Point mutations in an antibody Fv against a NifU-like protein

The target is a NifU-like protein from Leuconostoc, a member of a family associated with iron-sulfur cluster assembly. Its modelled binding site combines cysteine-bearing loops, strands that carry acidic side chains, and flanking helices that offer arginines and hydrophobic surface.

Target sequence: MTLHNLDQIYRQAVLDYAQHPHHKAPVTKADSCQIEQYNPTCGDIIRLALTVEHQTIVACHFDGEGCAISTASASIMMDLIIAQSLVTTKEQIKLFSRMVTGDDGDYKMLGDAQMLAGVTQFPARVKCATLPWHALSLLIQQIEEE

Starting Fv: VH: QVQLQESGPGLVKPSETLSLTCTVSGFSVSKNIIHWVRQAPGKGLEWLGVIIPDGSTYYNTPFTSRLTISVDTSKNQFSLKLSSVTAADTAVYYCARRLSHYFDHWGQGTLVTVSS VL: EIVLTQSPDFQSVTPKEKVTITCRASQSILGDLHWYQQKPDQSPKLLIKHASKLASGIPSRFSGSGSGTDFTLTINSLEAEDAATYYCQQNFSGVITFGQGTKLEIK

This is the structural model for those sequences.
């Protein structure tokens, strides 16, 4: 097994999610729990919408204008967080940030989001990967302040 | 809607400083990324540099010692200065807005000729 | 630096034909490849973003494909107004580069 084979698997998984994103749908004024975030370093824009019932994310979707990495990151994030508590989701947000900045740790609770750890090989793209998770953190904060 | 317009002198003497402005409208200066790109007559496109909303600039390596990009938010203007010009700096100069990783809007371009 | 190499440099084409232009990156850029059209004495115009997504207002005869290092711009049924120079562009590394350009002329 070589590092080139692992890189190819990582790249293909990111491309598959970017080309066929899960949970991508227009975020409109009808979405009462929403946020827009712009990353001034990478230039990507993301909008998130959540439906939360009894502290559990029961529905979520996103749109925006983003690169393959930010789109894949958002899609994977939403697959992970659907049907989870806000408490667990906040823990996952912190772990994701540590993982993509190269910190040692146990990232098992990130599930399929662990495939984005490969973004550490592309320092210019780390903020593309974190944009959806930062937006999610801010949206959860907004929801909890109501 | 979104508009970018370059302006400046059409002729600059060798060894002097080329100075251009890009006046923008239809978007927030504080949330947008502006690049400068040039094109020598009959040649391809060459990226010069960028200013991002936090005021940071990044220049293409050949230009790091000669190029300054700045913004005046009160005037909705971006500026480019290129010092110590030679005939090789003769080109059409564009400002362009980046969205994601691509340029969605370009100015008309302004030709700058470096000649005695 | 990521070098983008276009092929061909120049092509003389007949109206109604299918035209294919390629762009090869010196290393993988995933899908971070964008195409521009530049007509004489005009600024570049975005055609395709993120390898395959058509930009707003661009006719459906234009399409893009590819990922990794090999990318293609296709014009199905060429029209006279498509005579222009075409450029690919990447920003995967954070240092923007363009291909050298492909000039299309009508026979």
């Amino acid at each position: 097994m070589t590092l080139h084979n692992l890189d190819q698997i990582y790249r293909q998984a990111v491309l598959d999610y970017a080309q066929h994103p899960h949970h991508k749908a227009p975020v409109t004024k009808a979405d009462s729990c929403q946020i827009e975030q712009y990353n001034p370093t990478c230039g990507d824009i993301i909008r998130l919408a959540l439906t939360v019932e009894h502290q559990t994310i029961v529905a979520c979707h996103f749109d925006g204008e983003g690169c393959a990495i930010s789109t894949a990151s958002a899609s994977i994030m939403m697959d992970l967080i659907i049907a989870q508590s806000l408490v667990t989701t906040k823990e996952q947000i912190k772990l994701f940030s540590r993982m993509v900045t190269g910190d040692d740790g146990d990232y098992k609770m990130l599930g399929d989001a662990q495939m984005l750890a490969g973004v550490t090989q592309f320092p210019a793209r780390v903020k593309c990967a974190t944009l959806p998770w930062h937006a999610l953190s801010l949206l959860i904060q907004q929801i909890e302040e109501e | 809607q979104v508009q970018l317009q370059e302006s400046g002198p059409g002729l600059v003497k060798p060894s002097e400083t080329l100075s251009l402005t890009c006046t923008v409208s239809g978007f927030s200066v504080s949330k947008n990324i502006i690049h400068w790109v040039r094109q020598a007559p009959g040649k391809g496109l060459e990226w010069l540099g960028v200013i991002i909303p936090d005021g940071s600039t990044y220049y293409n390596t050949p230009f790091t010692s000669r190029l300054t990009i700045s913004v005046d938010t009160s005037k909705n203007q971006f500026s480019l200065k290129l010092s110590s010009v030679t005939a090789a700096d003769t080109a059409v100069y564009y400002c362009a807005r980046r969205l994601s990783h691509y340029f969605d809007h370009w100015g008309q371009g302004t030709l700058v000729t470096v000649s005695s | 630096e990521i070098v983008l190499t276009q092929s061909p440099d120049f092509q003389s084409v007949t109206p109604k034909e299918k035209v294919t232009i390629t762009c090869r990156a010196s290393q993988s850029i995933l899908g971070d490849l964008h195409w521009y059209q530049q007509k004489p004495d005009q600024s570049p115009k975005l055609l395709i973003k993120h390898a395959s997504k058509l930009a707003s207002g661009i006719p459906s005869r234009f399409s893009g494909s590819g990922s990794g290092t090999d990318f293609t711009l296709t014009i199905n049924s060429l029209e006279a107004e498509d005579a222009a120079t075409y450029y690919c562009q990447q920003n995967f590394s954070g240092v923007i580069t363009f291909g050298q350009g492909t000039k299309l002329e009508i026979k």

Antibody residues take the prefix H: or L: for the heavy or light chain, and residues without a prefix belong to the target. Numbering runs sequentially along each chain, with no antibody scheme applied. Every structure and every effect on binding described here is a computed prediction, and none is measured.

In the starting complex, CDR-H3 lies across the middle of the site. H:R98 hydrogen-bonds to the backbone of T41, H:L99 rests on I45 and E65, and H:S100 bonds to G43 and D44. H:H101 lies against C67 and R125, while H:Y102 engages E65. The light chain adds L:H50 beside G66 and C67, L:F92 against F122 and R125, and a salt bridge from L:K49 to E65. Each candidate makes one mutation in the template, meaning the best design so far, and is compared with it.

H:S100V, in CDR-H3, is predicted to be strongly deleterious. The serine pairs its backbone with that of G43 and hydrogen-bonds to D44. With valine, the complex cannot be modelled reliably, so there are no new contacts to inspect. Valine lacks a hydroxyl and branches next to the backbone, which plausibly suits such a close, polar approach poorly.

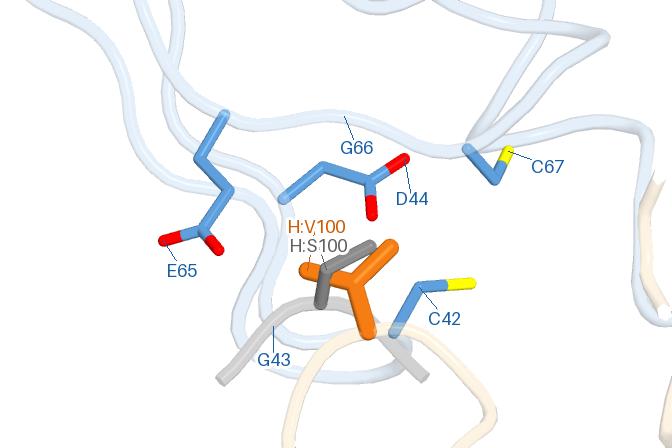
H:S100V beside G43, D44 and E65, with the old side chain in gray, the new one in orange and target residues in blue. Dashes in these pictures mark polar contacts in a single prediction; the description keeps to bonds found in a majority of the models.

H:R98Q, earlier in the same loop, is predicted to be beneficial. Where arginine hydrogen-bonds to the backbone of T41, glutamine bonds to the backbone of neighbouring C42. Its amide can both donate and accept hydrogen bonds, and the shorter, uncharged side chain may fit this target loop more comfortably. This candidate becomes the template.

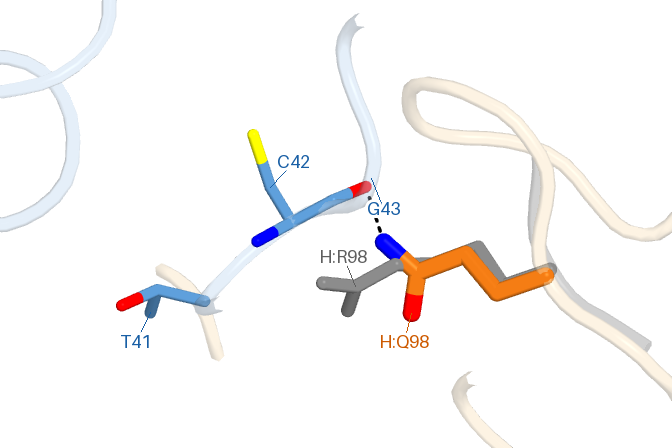
H:R98Q next to target residues T41, C42 and G43.

H:S100Y is predicted to be strongly deleterious. In the new template, the serine keeps its bonds to G43 and D44 and also rests against E65. The tyrosine candidate yields no trustworthy binding geometry. Tyrosine retains a hydroxyl, but carries it at the far end of a large ring, where it is unlikely to stand in for that of serine.

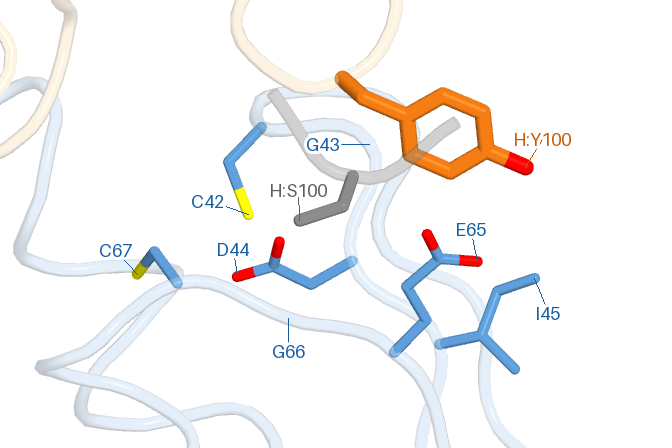
H:S100Y among target residues G43, D44, I45 and E65.

For H:S100F, the effect is also predicted to be strongly deleterious. The serine's contacts with G43, D44 and E65 give way to an uncertain placement of the antibody. Since the ring fares badly with or without a hydroxyl, its bulk is a likely cause.

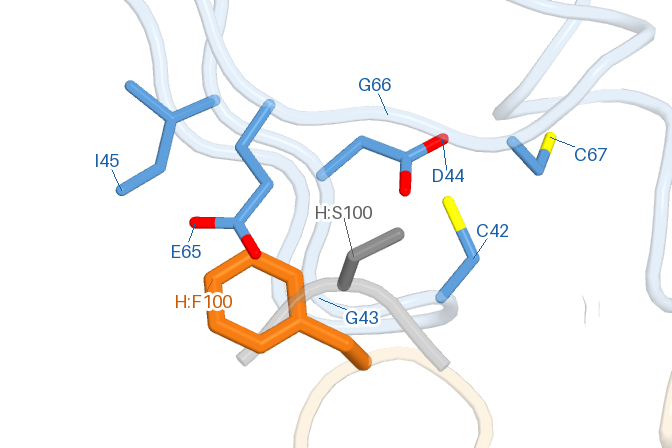
H:S100F with the target segments C42 to I45 and E65 to C67.

One position along, H:H101P is predicted to be strongly deleterious. Histidine lies against C42, C67 and R125 and hydrogen-bonds to R125, whereas proline keeps only the contact with C67. The surroundings adjust: H:S100 gains contact with G66 and a bond to the C67 backbone, L:L30 reaches A68, and L:H50 loses its packing against C67. These gains apparently cannot replace the histidine's broad contact. Proline also removes a backbone NH and restricts the loop's shape, either of which may add to the cost.

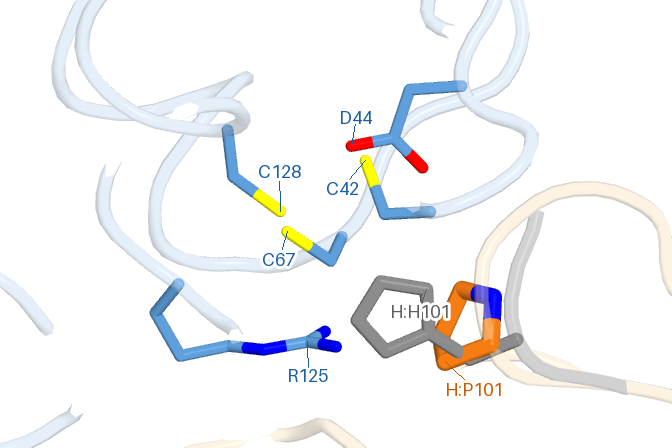
H:H101P near target residues C42, C67 and R125.

H:L99I is predicted to be deleterious. Leucine packs against I45 and E65, but isoleucine only grazes G43 and E65. The two side chains have the same atoms and similar hydrophobicity, so shape is the probable explanation. Moving the branch toward the backbone seems to pull the side chain away from I45, a reminder that even a conservative mutation can undo packing.

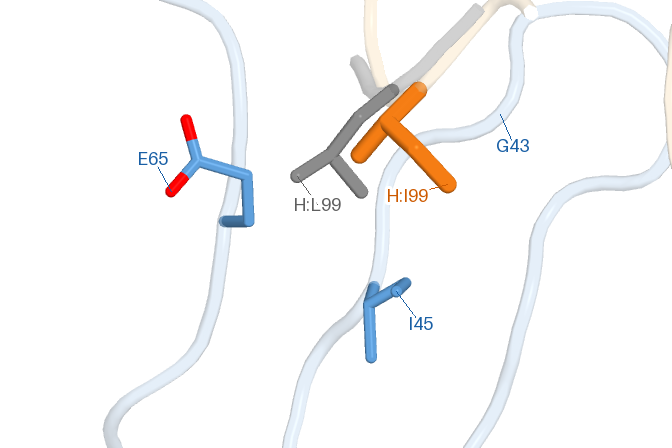
H:L99I alongside target residues G43, I45 and E65.

H:Y102S is predicted to be neutral. Tyrosine both rests on E65 and hydrogen-bonds to it, while serine makes no lasting contact with the target. The bond from L:H50 to the G66 backbone disappears too. The contacts do not explain why these losses cost so little, and they show that a visible interaction need not be an important one. With no improvement on offer, the template keeps tyrosine.

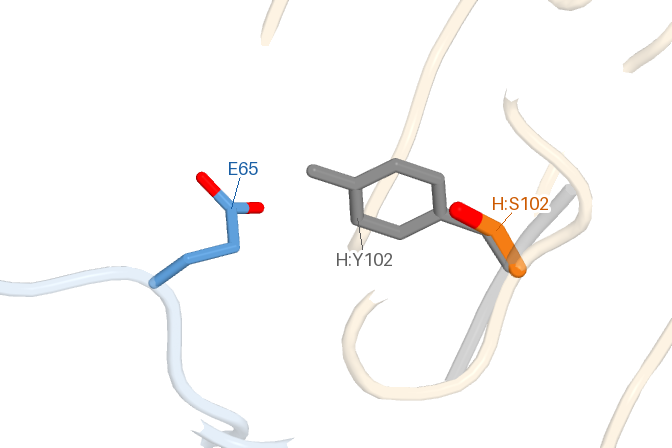
H:Y102S and target residue E65.

H:S100M is predicted to be strongly deleterious. Serine sits closely against G43, D44 and E65, and no dependable complex emerges with methionine in its place. Methionine is unbranched and flexible, so the result suggests that flexibility cannot make up for extra length and a missing hydroxyl here.

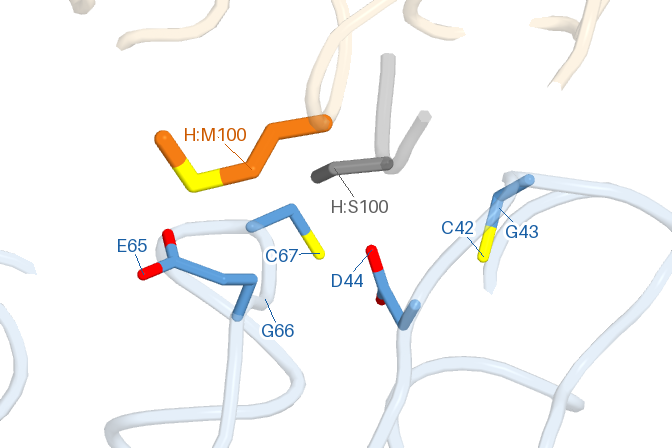
H:S100M shown with target residues G43, D44, E65 and C67.

In CDR-L3, L:N91W is predicted to be strongly deleterious. Asparagine makes only glancing contact with R125, yet tryptophan leaves the antibody without a well-defined position on the target. A residue with little target contact does not necessarily have free space around it. The indole may crowd the target or the neighbouring antibody loops, although there is no reliable structure to confirm this.

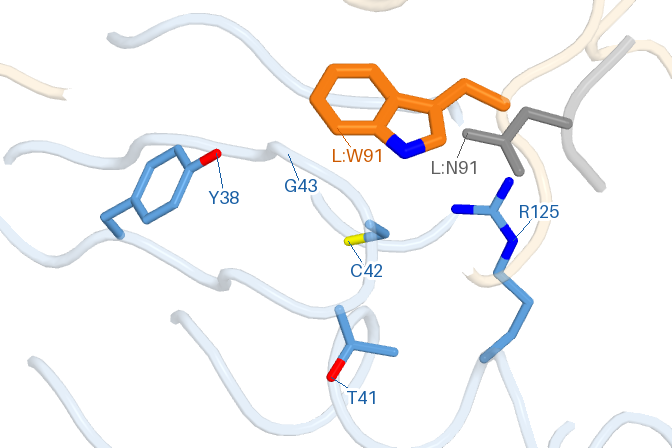
L:N91W with target residues Y38, T41, C42, G43 and R125.

Back in CDR-H3, H:S100H is predicted to be strongly deleterious. Histidine could in principle hydrogen-bond to D44 as serine does, but the candidate gives no credible docked arrangement. Polarity alone therefore seems insufficient. Valine, tyrosine, phenylalanine, methionine and histidine are all larger than serine, making limited room the simplest explanation that covers them all.

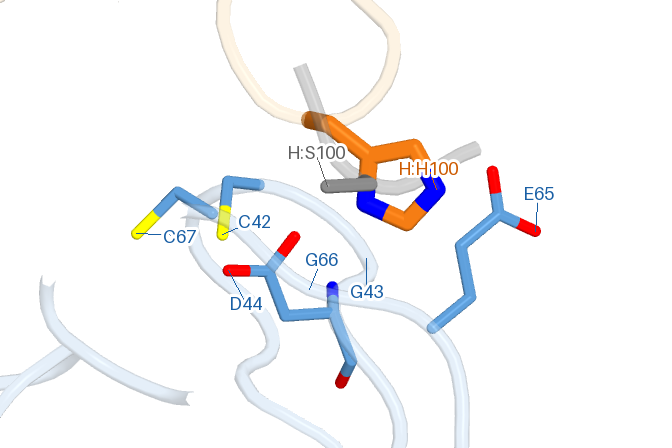
H:S100H near target residues C42, G43, D44 and E65.

The CDR-L2 mutation L:H50D is predicted to be deleterious. Histidine hydrogen-bonds to the G66 backbone and leans on C67, while aspartate merely brushes G66. Elsewhere, L:L30 meets A68, and L:D32 gains a bond to the A68 backbone and a salt bridge with R125, but H:H101 loses its bond to R125. The lost histidine contacts appear to outweigh the gains, and a negative charge in the vicinity of E65 may also be unfavorable.

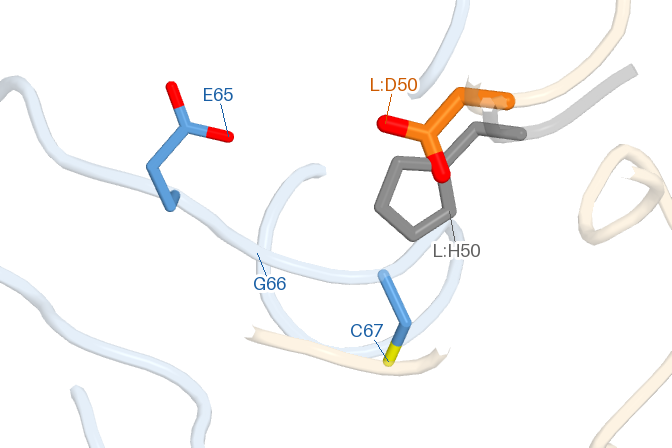
L:H50D beside target residues E65, G66 and C67.

H:Y58K, in CDR-H2, is predicted to be beneficial. Neither tyrosine nor lysine holds a persistent contact with the target, so direct interactions do not account for the gain. An effect on loop conformation or long-range electrostatics is possible but remains conjecture. The mutation is carried forward, and the template now contains H:R98Q and H:Y58K.

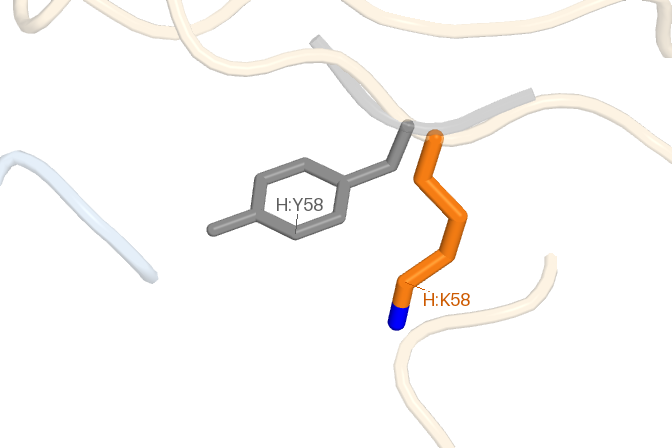
H:Y58K, with no target residue close enough to be drawn.

L:F92M is predicted to be neutral. Methionine preserves the phenylalanine's packing against F122 and R125, though the backbone hydrogen bond to R125 is lost, as is the bond from H:H101 to R125. Meanwhile H:I33 meets T41, and H:S100 gains a backbone bond with C42 and packing against D44. A sizeable hydrophobic side chain seems adequate at this position, whether aromatic or not. The template retains phenylalanine.

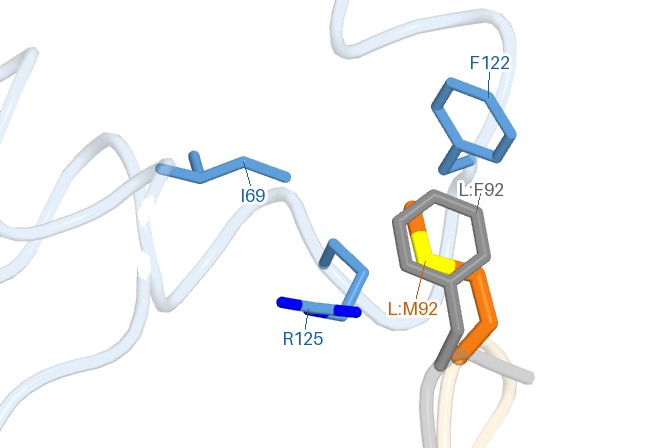
L:F92M among target residues I69, F122 and R125.

H:L99Q is predicted to be strongly deleterious. Leucine covers I45 and part of E65, whereas the glutamine complex is too uncertain for contacts to be assigned. A polar amide is presumably a poor partner for the hydrocarbon surface of I45. Read together with H:L99I, this suggests that the position depends on both hydrophobicity and shape.

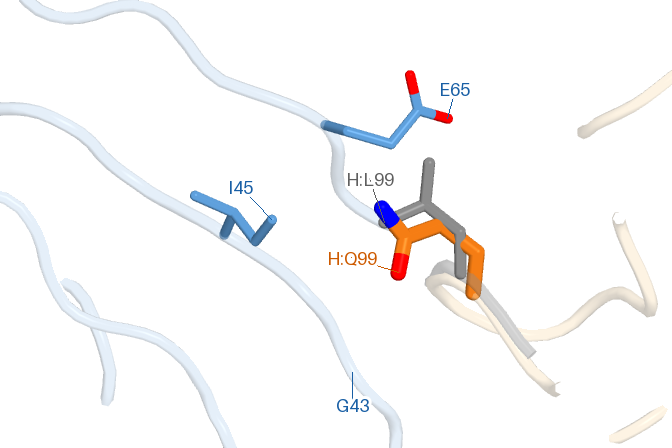
H:L99Q next to target residues G43, I45 and E65.

L:N91D is predicted to be beneficial. Aspartate, like asparagine, only skims R125, and the contact changes occur in the heavy chain. H:I33 gains packing against T41, H:Q98 settles against C42, and H:S100 pairs its backbone with that of C42, while H:H101 loses its bond to R125. Unlike tryptophan, aspartate preserves the size of asparagine, and its charge may complement R125 even without a salt bridge. The closer heavy-chain fit may help as well, although several of the same shifts accompany the neutral L:F92M. This candidate becomes the template.

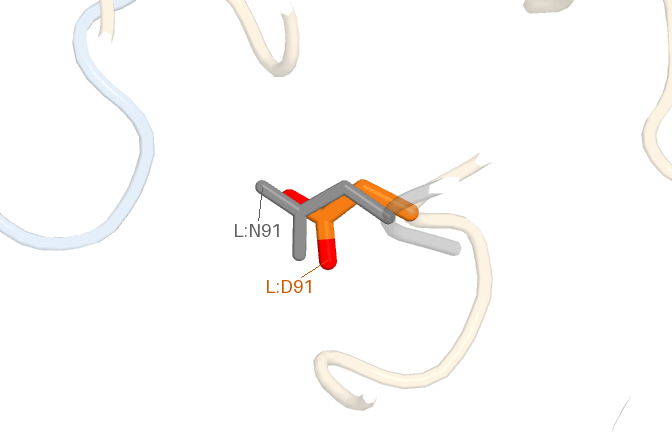
L:N91D, drawn without target residues because none is close enough.

L:S93D is predicted to be neutral. Both serine and aspartate make only marginal contact with A124. Elsewhere, L:D91 forms a salt bridge with R125, L:F92 reaches I69 and H:H101 bonds to D44, but H:L99 loses its packing against I45 and E65. The gains and losses may roughly cancel, and the mutation is not carried forward.

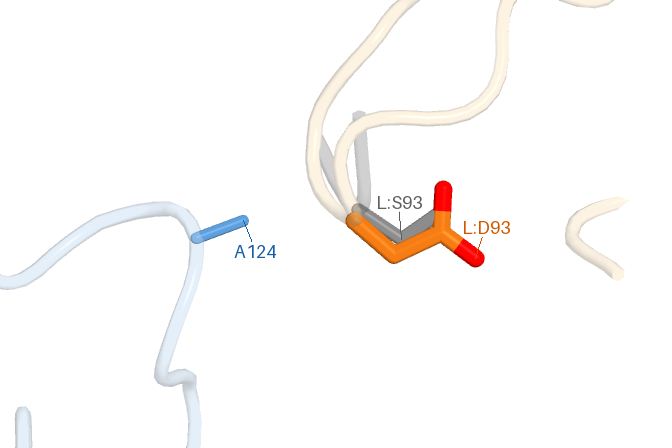
L:S93D near target residue A124.

The best design overall combines H:R98Q, H:Y58K and L:N91D. Its complex is modelled with confidence, and its predicted binding is far better than that of the starting Fv.

Final Fv: VH: QVQLQESGPGLVKPSETLSLTCTVSGFSVSKNIIHWVRQAPGKGLEWLGVIIPDGSTKYNTPFTSRLTISVDTSKNQFSLKLSSVTAADTAVYYCARQLSHYFDHWGQGTLVTVSS VL: EIVLTQSPDFQSVTPKEKVTITCRASQSILGDLHWYQQKPDQSPKLLIKHASKLASGIPSRFSGSGSGTDFTLTINSLEAEDAATYYCQQDFSGVITFGQGTKLEIK

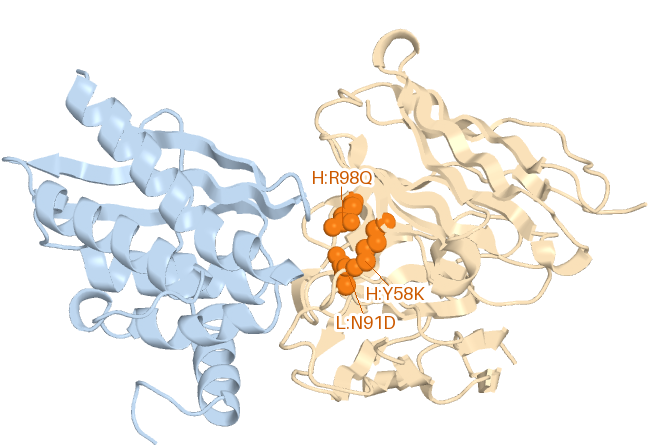
The whole final complex, with the target in pale blue, the antibody in pale orange and side chains that differ from the start as orange spheres.

Against this target, the predictions favor a CDR-H3 that fits closely along C42 to I45 and E65 to C67. At its centre they favor the small, polar H:S100, which in the final model hydrogen-bonds to D44 and to target backbone on both segments. Around it they favor glutamine at H:98 to engage C42, leucine at H:99 to cover I45 and E65, and histidine at H:101 to lie against C42 and C67. H:102 tolerates serine as well as tyrosine, and lysine is preferred to tyrosine at H:58 for reasons the contacts leave open.

In the light chain, the predictions favor histidine at L:50 against G66 and C67, a compact acidic residue at L:91 toward R125, and a hydrophobic side chain such as phenylalanine or methionine at L:92 against F122 and R125. The changes they argue against are larger side chains at H:100, proline at H:101, a beta-branched or polar replacement at H:99, aspartate at L:50 and a bulky ring at L:91.